Engineer: This site mixes hydrophobic helix surfaces with exposed strands and scattered charges, so a binder must cover greasy patches without stranding polar groups. The target is a PqqD family protein from Sphingomonadales: MIVTEKCPSAYVETEIDGESVLMKLSDGKFYSLRDSGLAIWTAIDGVRDRDAIVTVVADDYDVAPGDVEADVLAFINSLTDAGLIAERRLS

The starting nanobody, numbered sequentially rather than by an antibody scheme, is: QVQLQESGGGLVQAGGSLRLSCAASGTDIAIDKTGWYRQAPGKEREFVATIKLFSRKSYADSVKGRFTISRDNAKNTVYLQMNSLKPEDTAVYYCAVPLFEDIPLHYWGQGTQVTVSS

Backbone model:
Amino acid sequence: MIVTEKCPSAYVETEIDGESVLMKLSDGKFYSLRDSGLAIWTAIDGVRDRDAIVTVVADDYDVAPGDVEADVLAFINSLTDAGLIAERRLS
Amino acid sequence: QVQLQESGGGLVQAGGSLRLSCAASGTDIAIDKTGWYRQAPGKEREFVATIKLFSRKSYADSVKGRFTISRDNAKNTVYLQMNSLKPEDTAVYYCAVPLFEDIPLHYWGQGTQVTVSS
Repeated sequence: MIVTEKCPSAYVETEIDGESVLMKLSDGKFYSLRDSGLAIWTAIDGVRDRDAIVTVVADDYDVAPGDVEADVLAFINSLTDAGLIAERRLS
Repeated sequence: QVQLQESGGGLVQAGGSLRLSCAASGTDIAIDKTGWYRQAPGKEREFVATIKLFSRKSYADSVKGRFTISRDNAKNTVYLQMNSLKPEDTAVYYCAVPLFEDIPLHYWGQGTQVTVSS
């Protein structure tokens, strides 16, 4: 089972109602996460795998998991590529 | 940091169609919300359409039923399919990505001209 977890050493986060603003420490870039991006970010807890994240986000939006899967996975991939999250195999 | 480039504009006769593209680069993270706006000469820039993740779309009343916004995540590109074009659709079309929710600041593209002749 491969879980998805945040890399807190890579960024600083400030939470404001309905928004998380991240500053990536390696280059100082800012990212605003709100609405669906925030929902995906919030679902990443180091315990859920990709399928569980898709399910939780789908439940949040009262839709079938298949309706959000492609967008959720693409967003997760972009967070991984940015170094803000990582995947870890549970032993 | 986000760079946007519009393309696909041009001259078309009334009743015709065009497809605009908005290619995004310079961001590490997938874009949640992208919008299309337009500005005719001597007028204020006005909202046309937005797309958010999970295919959530919104349109200005003046374009509903004629324009369709869509996204290709693999190409990091948002499209605006414009059908049944009218001379009043003539404008420079811009794509935009908001920086923050509560502040009306956006990353803007350079714009692409759409001209609809009668």

Analyst: Every structure and binding effect here is computed, not measured. Each trial is compared with the baseline, the best design so far.

Engineer: Take Leu53→His with Phe54→Gly in the binder's CDR2. Leu53 touches the target's Ser36, Asp71 and Phe75, while Phe54 nestles among its Ile40, Val57, Tyr61, Val68 and Val72. Where does this variant land?

Analyst: Far below the baseline in predicted binding, with no reliable pose. Emptying a hydrophobic pocket while adding polarity beside it is probably costly, though the two effects are inseparable.

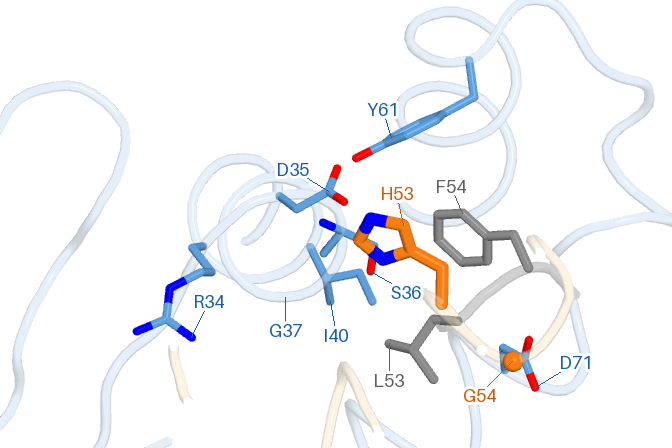
Leu53→His and Phe54→Gly overlaid on the earlier pose near target Ser36, Ile40 and Tyr61, with old side chains gray, new ones orange and target residues blue. Dashes in these pictures mark polar contacts in a single prediction; the description keeps to bonds found in a majority of the models.

Engineer: In CDR1, Asp28 forms a salt bridge with target Lys24, and Ile29 touches target Tyr31 and Leu79. Would skipping Asp28→Thr with Ile29→Phe mean missing a better binder?

Analyst: No, predicted binding declines. The pose is uncertain, so either the missing charge or the added bulk could be responsible.

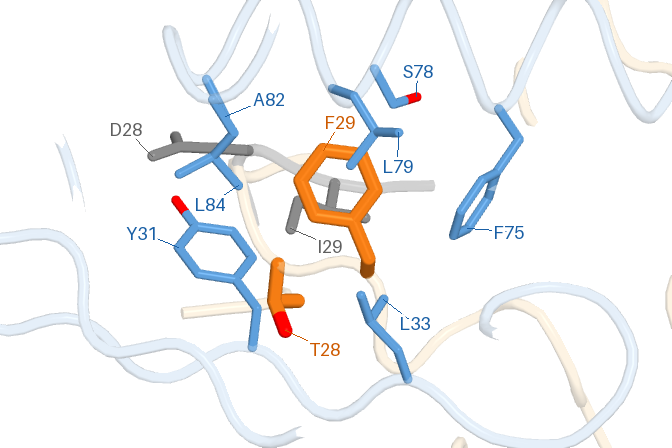
Asp28→Thr and Ile29→Phe near target Tyr31, Phe75 and Leu79.

Engineer: Would Asp28→Tyr with Lys52→Asn be a step backward? Asp28 pairs with target Lys24, and CDR2's Lys52 with target Asp35.

Analyst: Yes, predicted binding worsens greatly, and no dependable pose emerges. Both salt bridges are sacrificed, but neither can be blamed individually.

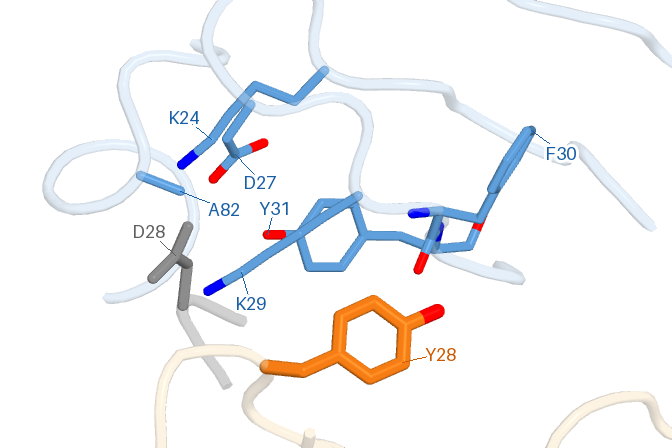
Asp28→Tyr overlaid on the earlier pose near target Lys24, Asp27 and Tyr31.

Engineer: How does Leu53→Met, against the target's Ser36, Asp71 and Phe75, affect the favourability of binding?

Analyst: It goes up in the prediction, making this the baseline. Methionine keeps those contacts and adds target Ile40, probably because its flexible, unbranched chain reaches farther between the helices.

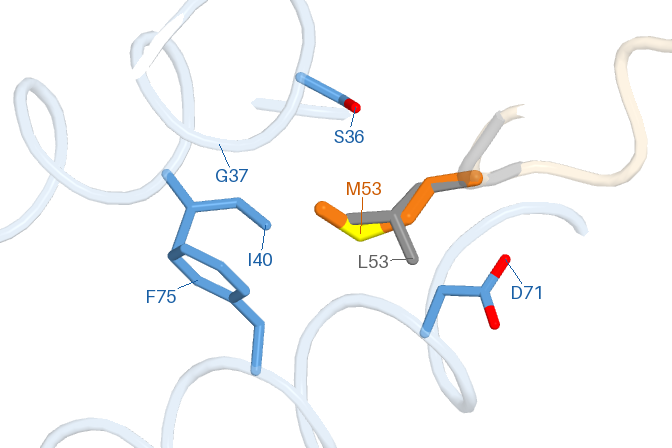
Leu53→Met near target Ser36, Ile40 and Phe75.

Engineer: Phe54 occupies the pocket, and CDR2's Arg56 bonds to target Asp35 and Ser36. Will Phe54→Tyr with Arg56→Gln engage the target more strongly?

Analyst: No, far less strongly by prediction, without a trustworthy pose. The pocket may resist a hydroxyl, and glutamine cannot form a salt bridge. Either could matter.

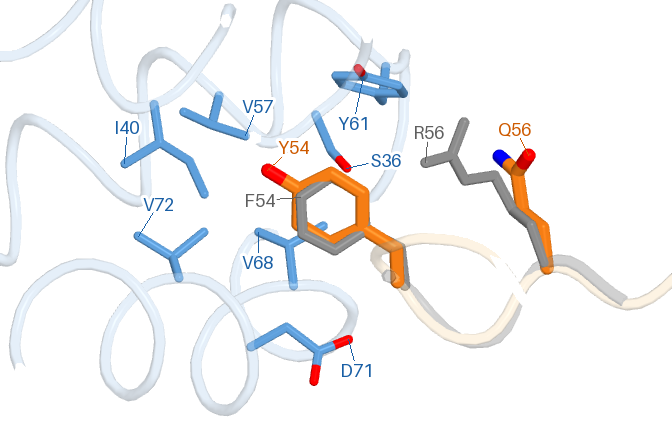
Phe54→Tyr and Arg56→Gln overlaid on the earlier pose near target Ser36, Val57 and Tyr61.

Engineer: CDR1's Gly26 grazes target Lys29, and CDR3's Leu99 makes a backbone hydrogen bond to target Arg34. Where does Gly26→Tyr with Leu99→Met land?

Analyst: On par in predicted binding, so the baseline stays. Tyr26 still only grazes, and Met99 keeps the bond, suggesting that neither new side chain adds much.

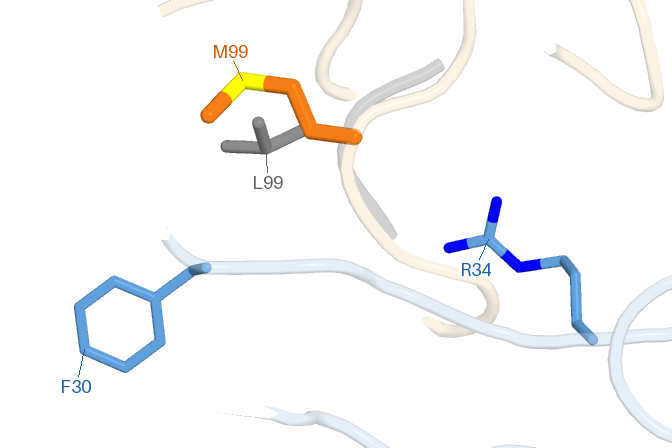
Leu99→Met near target Phe30 and Arg34.

Engineer: I'm tempted to drop Ile29→Phe with Leu99→Gly. Ile29 now touches target Tyr31, Phe75, Leu79 and Leu84, and Leu99 holds Arg34. Would I miss anything?

Analyst: No, binding is expected to decline. Phe29 gains target Leu33 and Ser78 but loses Leu84. Both Gly99 and the binder's Glu101 let go of Arg34, perhaps because glycine loosens the loop.

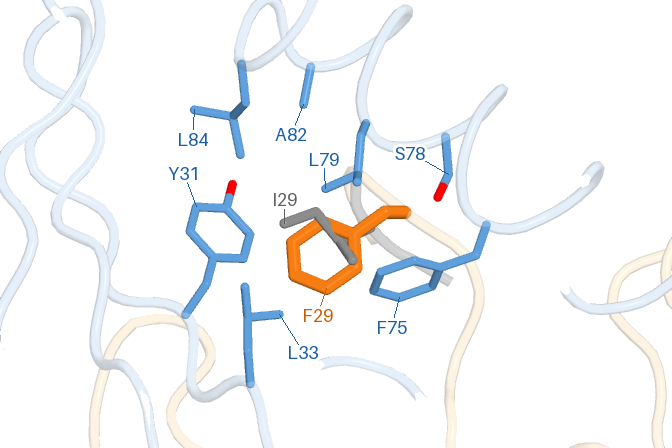
Ile29→Phe near target Leu33, Ser78 and Leu84.

Engineer: Is Ile29→Phe alone, in that same hydrophobic patch, a step backward?

Analyst: Yes, modelled binding worsens. The ring reaches target Leu33 but leaves Leu79 and Leu84, and the binder's Leu99 loses its bond to Arg34. The patch seems to suit isoleucine's shape better.

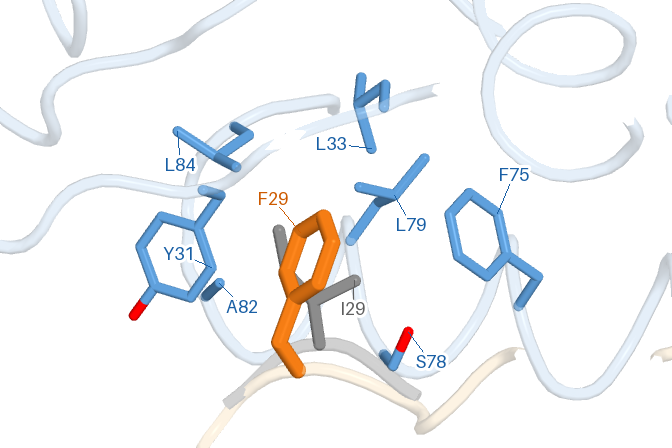
Ile29→Phe near target Tyr31, Leu33 and Phe75.

Engineer: CDR3's Phe100 rests on target Val21 and Ser32. How does Phe100→Tyr affect binding energetics?

Analyst: They are essentially unaffected in the prediction, and Phe100 stays. Tyrosine merely brushes target Glu19 and Arg34, so the original packing may contribute little.

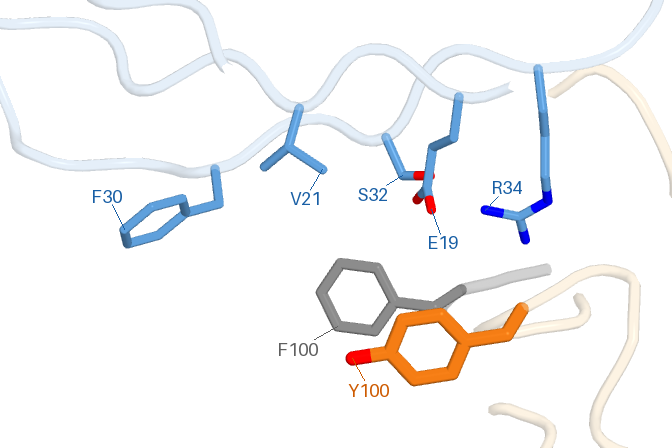
Phe100→Tyr near target Glu19, Val21 and Ser32.

Engineer: Will Phe54→Leu with Tyr107→Arg strengthen engagement? Phe54 fills the pocket, while CDR3's Tyr107 has no lasting target contact.

Analyst: No, predicted engagement is far weaker and the pose unreliable. Leucine may underfill the pocket, though Arg107 could also disturb the loop.

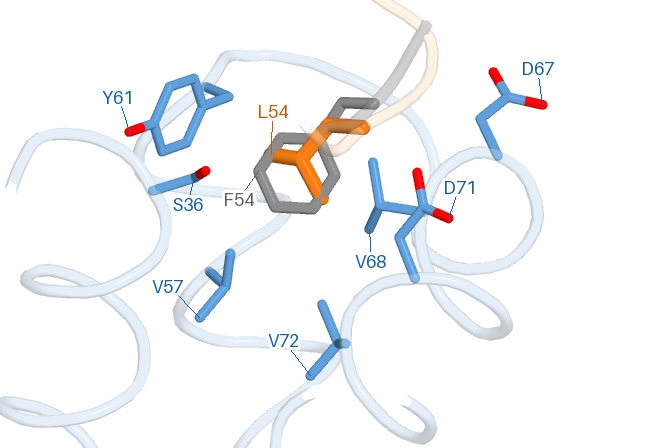
Phe54→Leu near target Val57, Tyr61 and Val72.

Engineer: Consider Asp28→Gly with Pro98→Arg. Asp28 bonds to target Lys24 and Tyr31 but sits near the like-charged Asp27, and CDR3's Pro98 skims target Arg34. Where does that land?

Analyst: Above the baseline in predicted binding, so both carry forward. Gly28 makes no stable contact. Arg98 hydrogen-bonds to target Ser32 and lies against Arg34 despite their like charges. The binder's Phe100 now pairs backbones with Ser32 and touches Leu33, although Met53 loses Ile40. Removing proline may let CDR3 settle along the strand, or removing aspartate may ease repulsion.

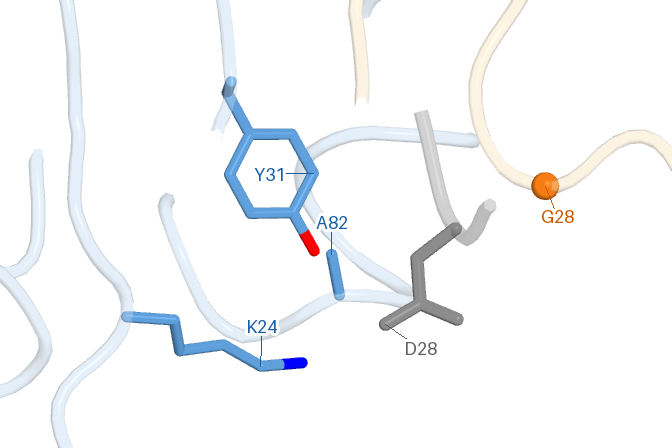
Asp28→Gly near target Lys24, Tyr31 and Ala82.

Engineer: Arg56 contacts target Asp35, Ser36 and Tyr61, and Phe100 now lies against Leu33, Gly37 and Phe75. Would omitting Arg56→Ile with Phe100→Tyr cost me a better binder?

Analyst: No, predicted binding falls. Tyr100 keeps its contacts and adds a hydrogen bond to Gly37's backbone, but Ile56 retains only Tyr61. Losing arginine's polar bonds is the likelier cause.

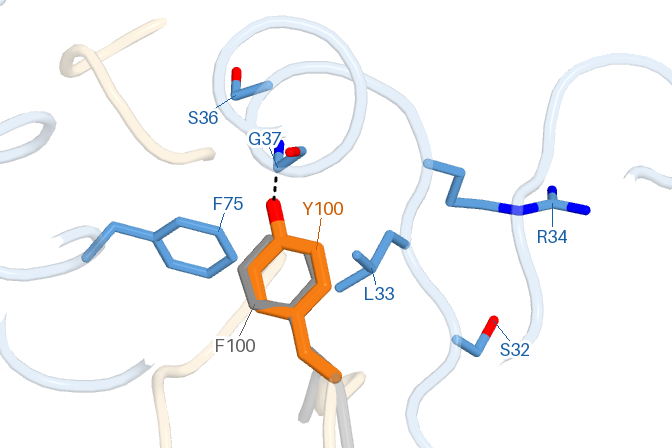
Phe100→Tyr near target Leu33, Gly37 and Phe75.

Engineer: CDR1's Ala30 touches target Phe75, while CDR3's Glu101 pairs with target Lys29 and rests on Tyr31. Is Ala30→Phe with Glu101→Met a step backward?

Analyst: Yes, computed binding worsens. Phe30 takes over target Tyr31, Ser78 and Leu79 from the binder's Ile29, and Met101 forfeits the salt bridge. Crowding, lost charge or both could explain it.

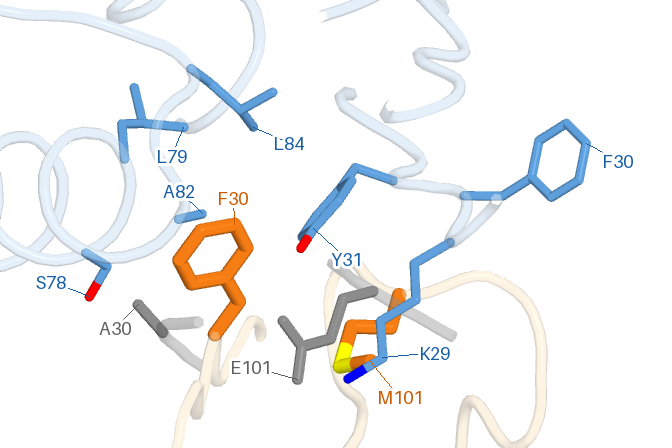
Ala30→Phe and Glu101→Met near target Lys29, Tyr31 and Leu79.

Engineer: How does Phe100→Tyr alone affect favourability, now that the ring sits by target Leu33, Gly37 and Phe75?

Analyst: Predicted favourability is about unchanged, so the baseline holds. The bond to Gly37 forms again, perhaps only repaying the cost of taking the hydroxyl out of water. That points to Ile56 as the earlier liability.

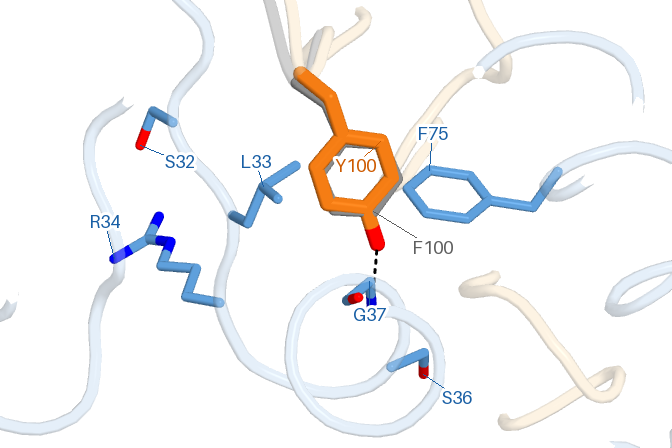
Phe100→Tyr near target Ser32, Leu33 and Gly37.

Engineer: Will Phe100→Tyr, in that same spot, engage more strongly with Asp102→Gly? CDR3's Asp102 pairs backbones with target Phe30.

Analyst: Yes, more strongly by prediction, and both join the baseline. Gly102 keeps the pairing, Tyr100 bonds to Gly37, and the binder's Ile103 gains contact with Phe30. Since tyrosine alone is neutral, glycine probably makes the difference, at least alongside it, perhaps by letting the loop lie closer.

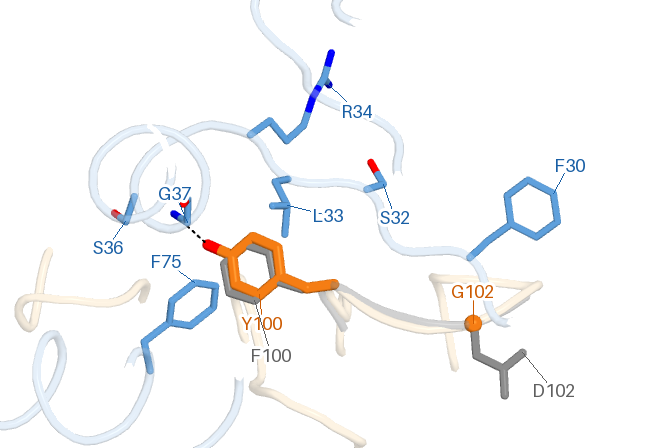
Phe100→Tyr and Asp102→Gly near target Phe30, Ser32 and Gly37.

Engineer: Where does Phe54→Asp with Arg98→Ile land? Phe54 is in its pocket, and Arg98 lies against target Arg34.

Analyst: Far below in predicted binding, with no convincing pose. A carboxylate among hydrophobic residues and near target Asp71 should be costly, though Ile98 may contribute.

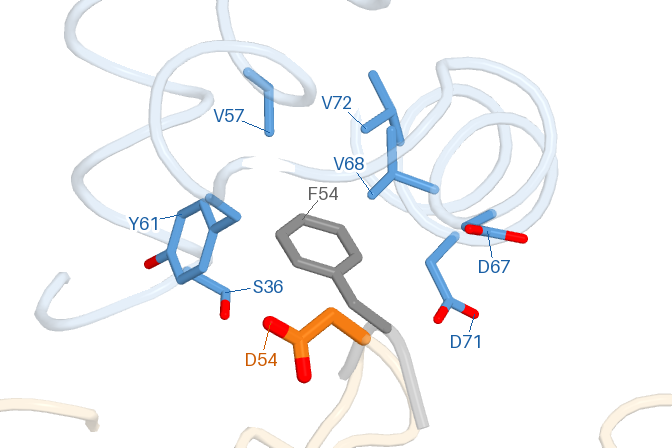
Phe54→Asp overlaid on the earlier pose near target Val57, Tyr61 and Asp71.

Engineer: CDR2's Ser55 only grazes target Asp71. Would dropping Ser55→Val mean missing an improvement?

Analyst: No, it is predicted to bind about the same, and serine stays. Valine brushes target Asp67 and Asp71, while the binder's Asn73 loses its hydrogen bond to Asp71. Position 55 looks peripheral.

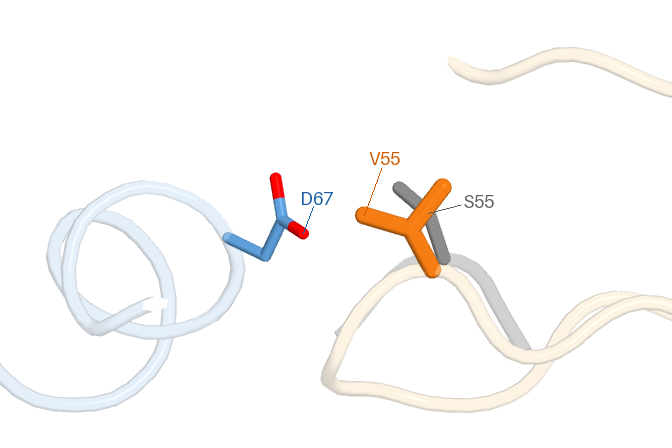
Ser55→Val near target Asp67.

Engineer: Would Arg56→His with Glu101→Leu be a step backward? Those residues form salt bridges with target Asp35 and Lys29, respectively.

Analyst: Yes, a large one in predicted binding. His56 keeps only target Tyr61, and Leu101 touches Lys29 and Tyr31 without pairing charges. Packing apparently cannot replace the bridges, though their separate shares are unknown.

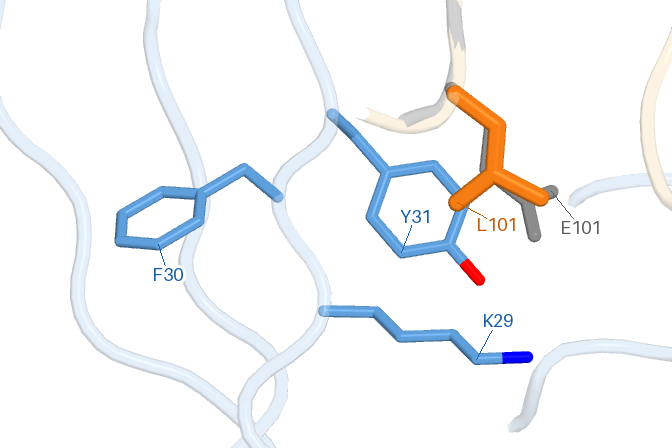
Glu101→Leu near target Lys29, Phe30 and Tyr31.

Engineer: Which design comes out best overall?

Analyst: The one carrying Asp28→Gly, Leu53→Met, Pro98→Arg, Phe100→Tyr and Asp102→Gly. It has a confidently modelled interface and far better predicted binding than the start: QVQLQESGGGLVQAGGSLRLSCAASGTGIAIDKTGWYRQAPGKEREFVATIKMFSRKSYADSVKGRFTISRDNAKNTVYLQMNSLKPEDTAVYYCAVRLYEGIPLHYWGQGTQVTVSS

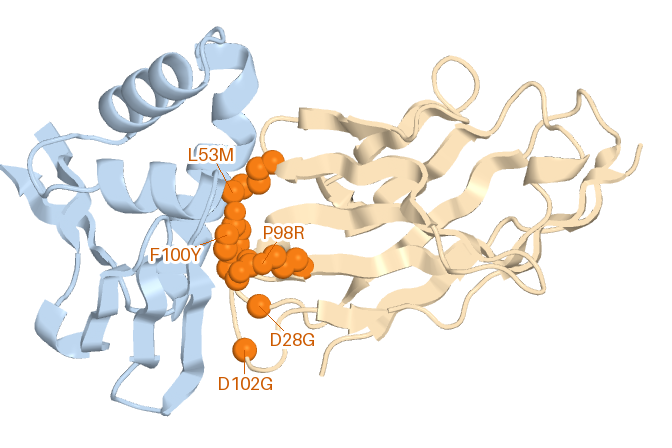
The final complex, with the target pale blue, the binder pale orange and side chains that differ from the start as orange spheres.

Engineer: So what does this target want from a binder?

Analyst: The predictions favor hydrophobic side chains fitted to its helices: Phe54 in the pocket, flexible Met53 beside it, and Ile29 with a small Ala30 near target Phe75. They favor a CDR3 that pairs backbones with target Phe30 and Ser32, with either phenylalanine or tyrosine at 100 and glycine at 102. Gly28 and Arg98 help as a pair. Around that core, they favor Lys52 and Arg56 facing target Asp35, and Glu101 facing target Lys29.

They disfavor aromatic bulk at binder position 29 and possibly 30. Replacing Phe54 or giving up those salt bridges also looks risky, although each such substitution comes with a second one that may share the blame.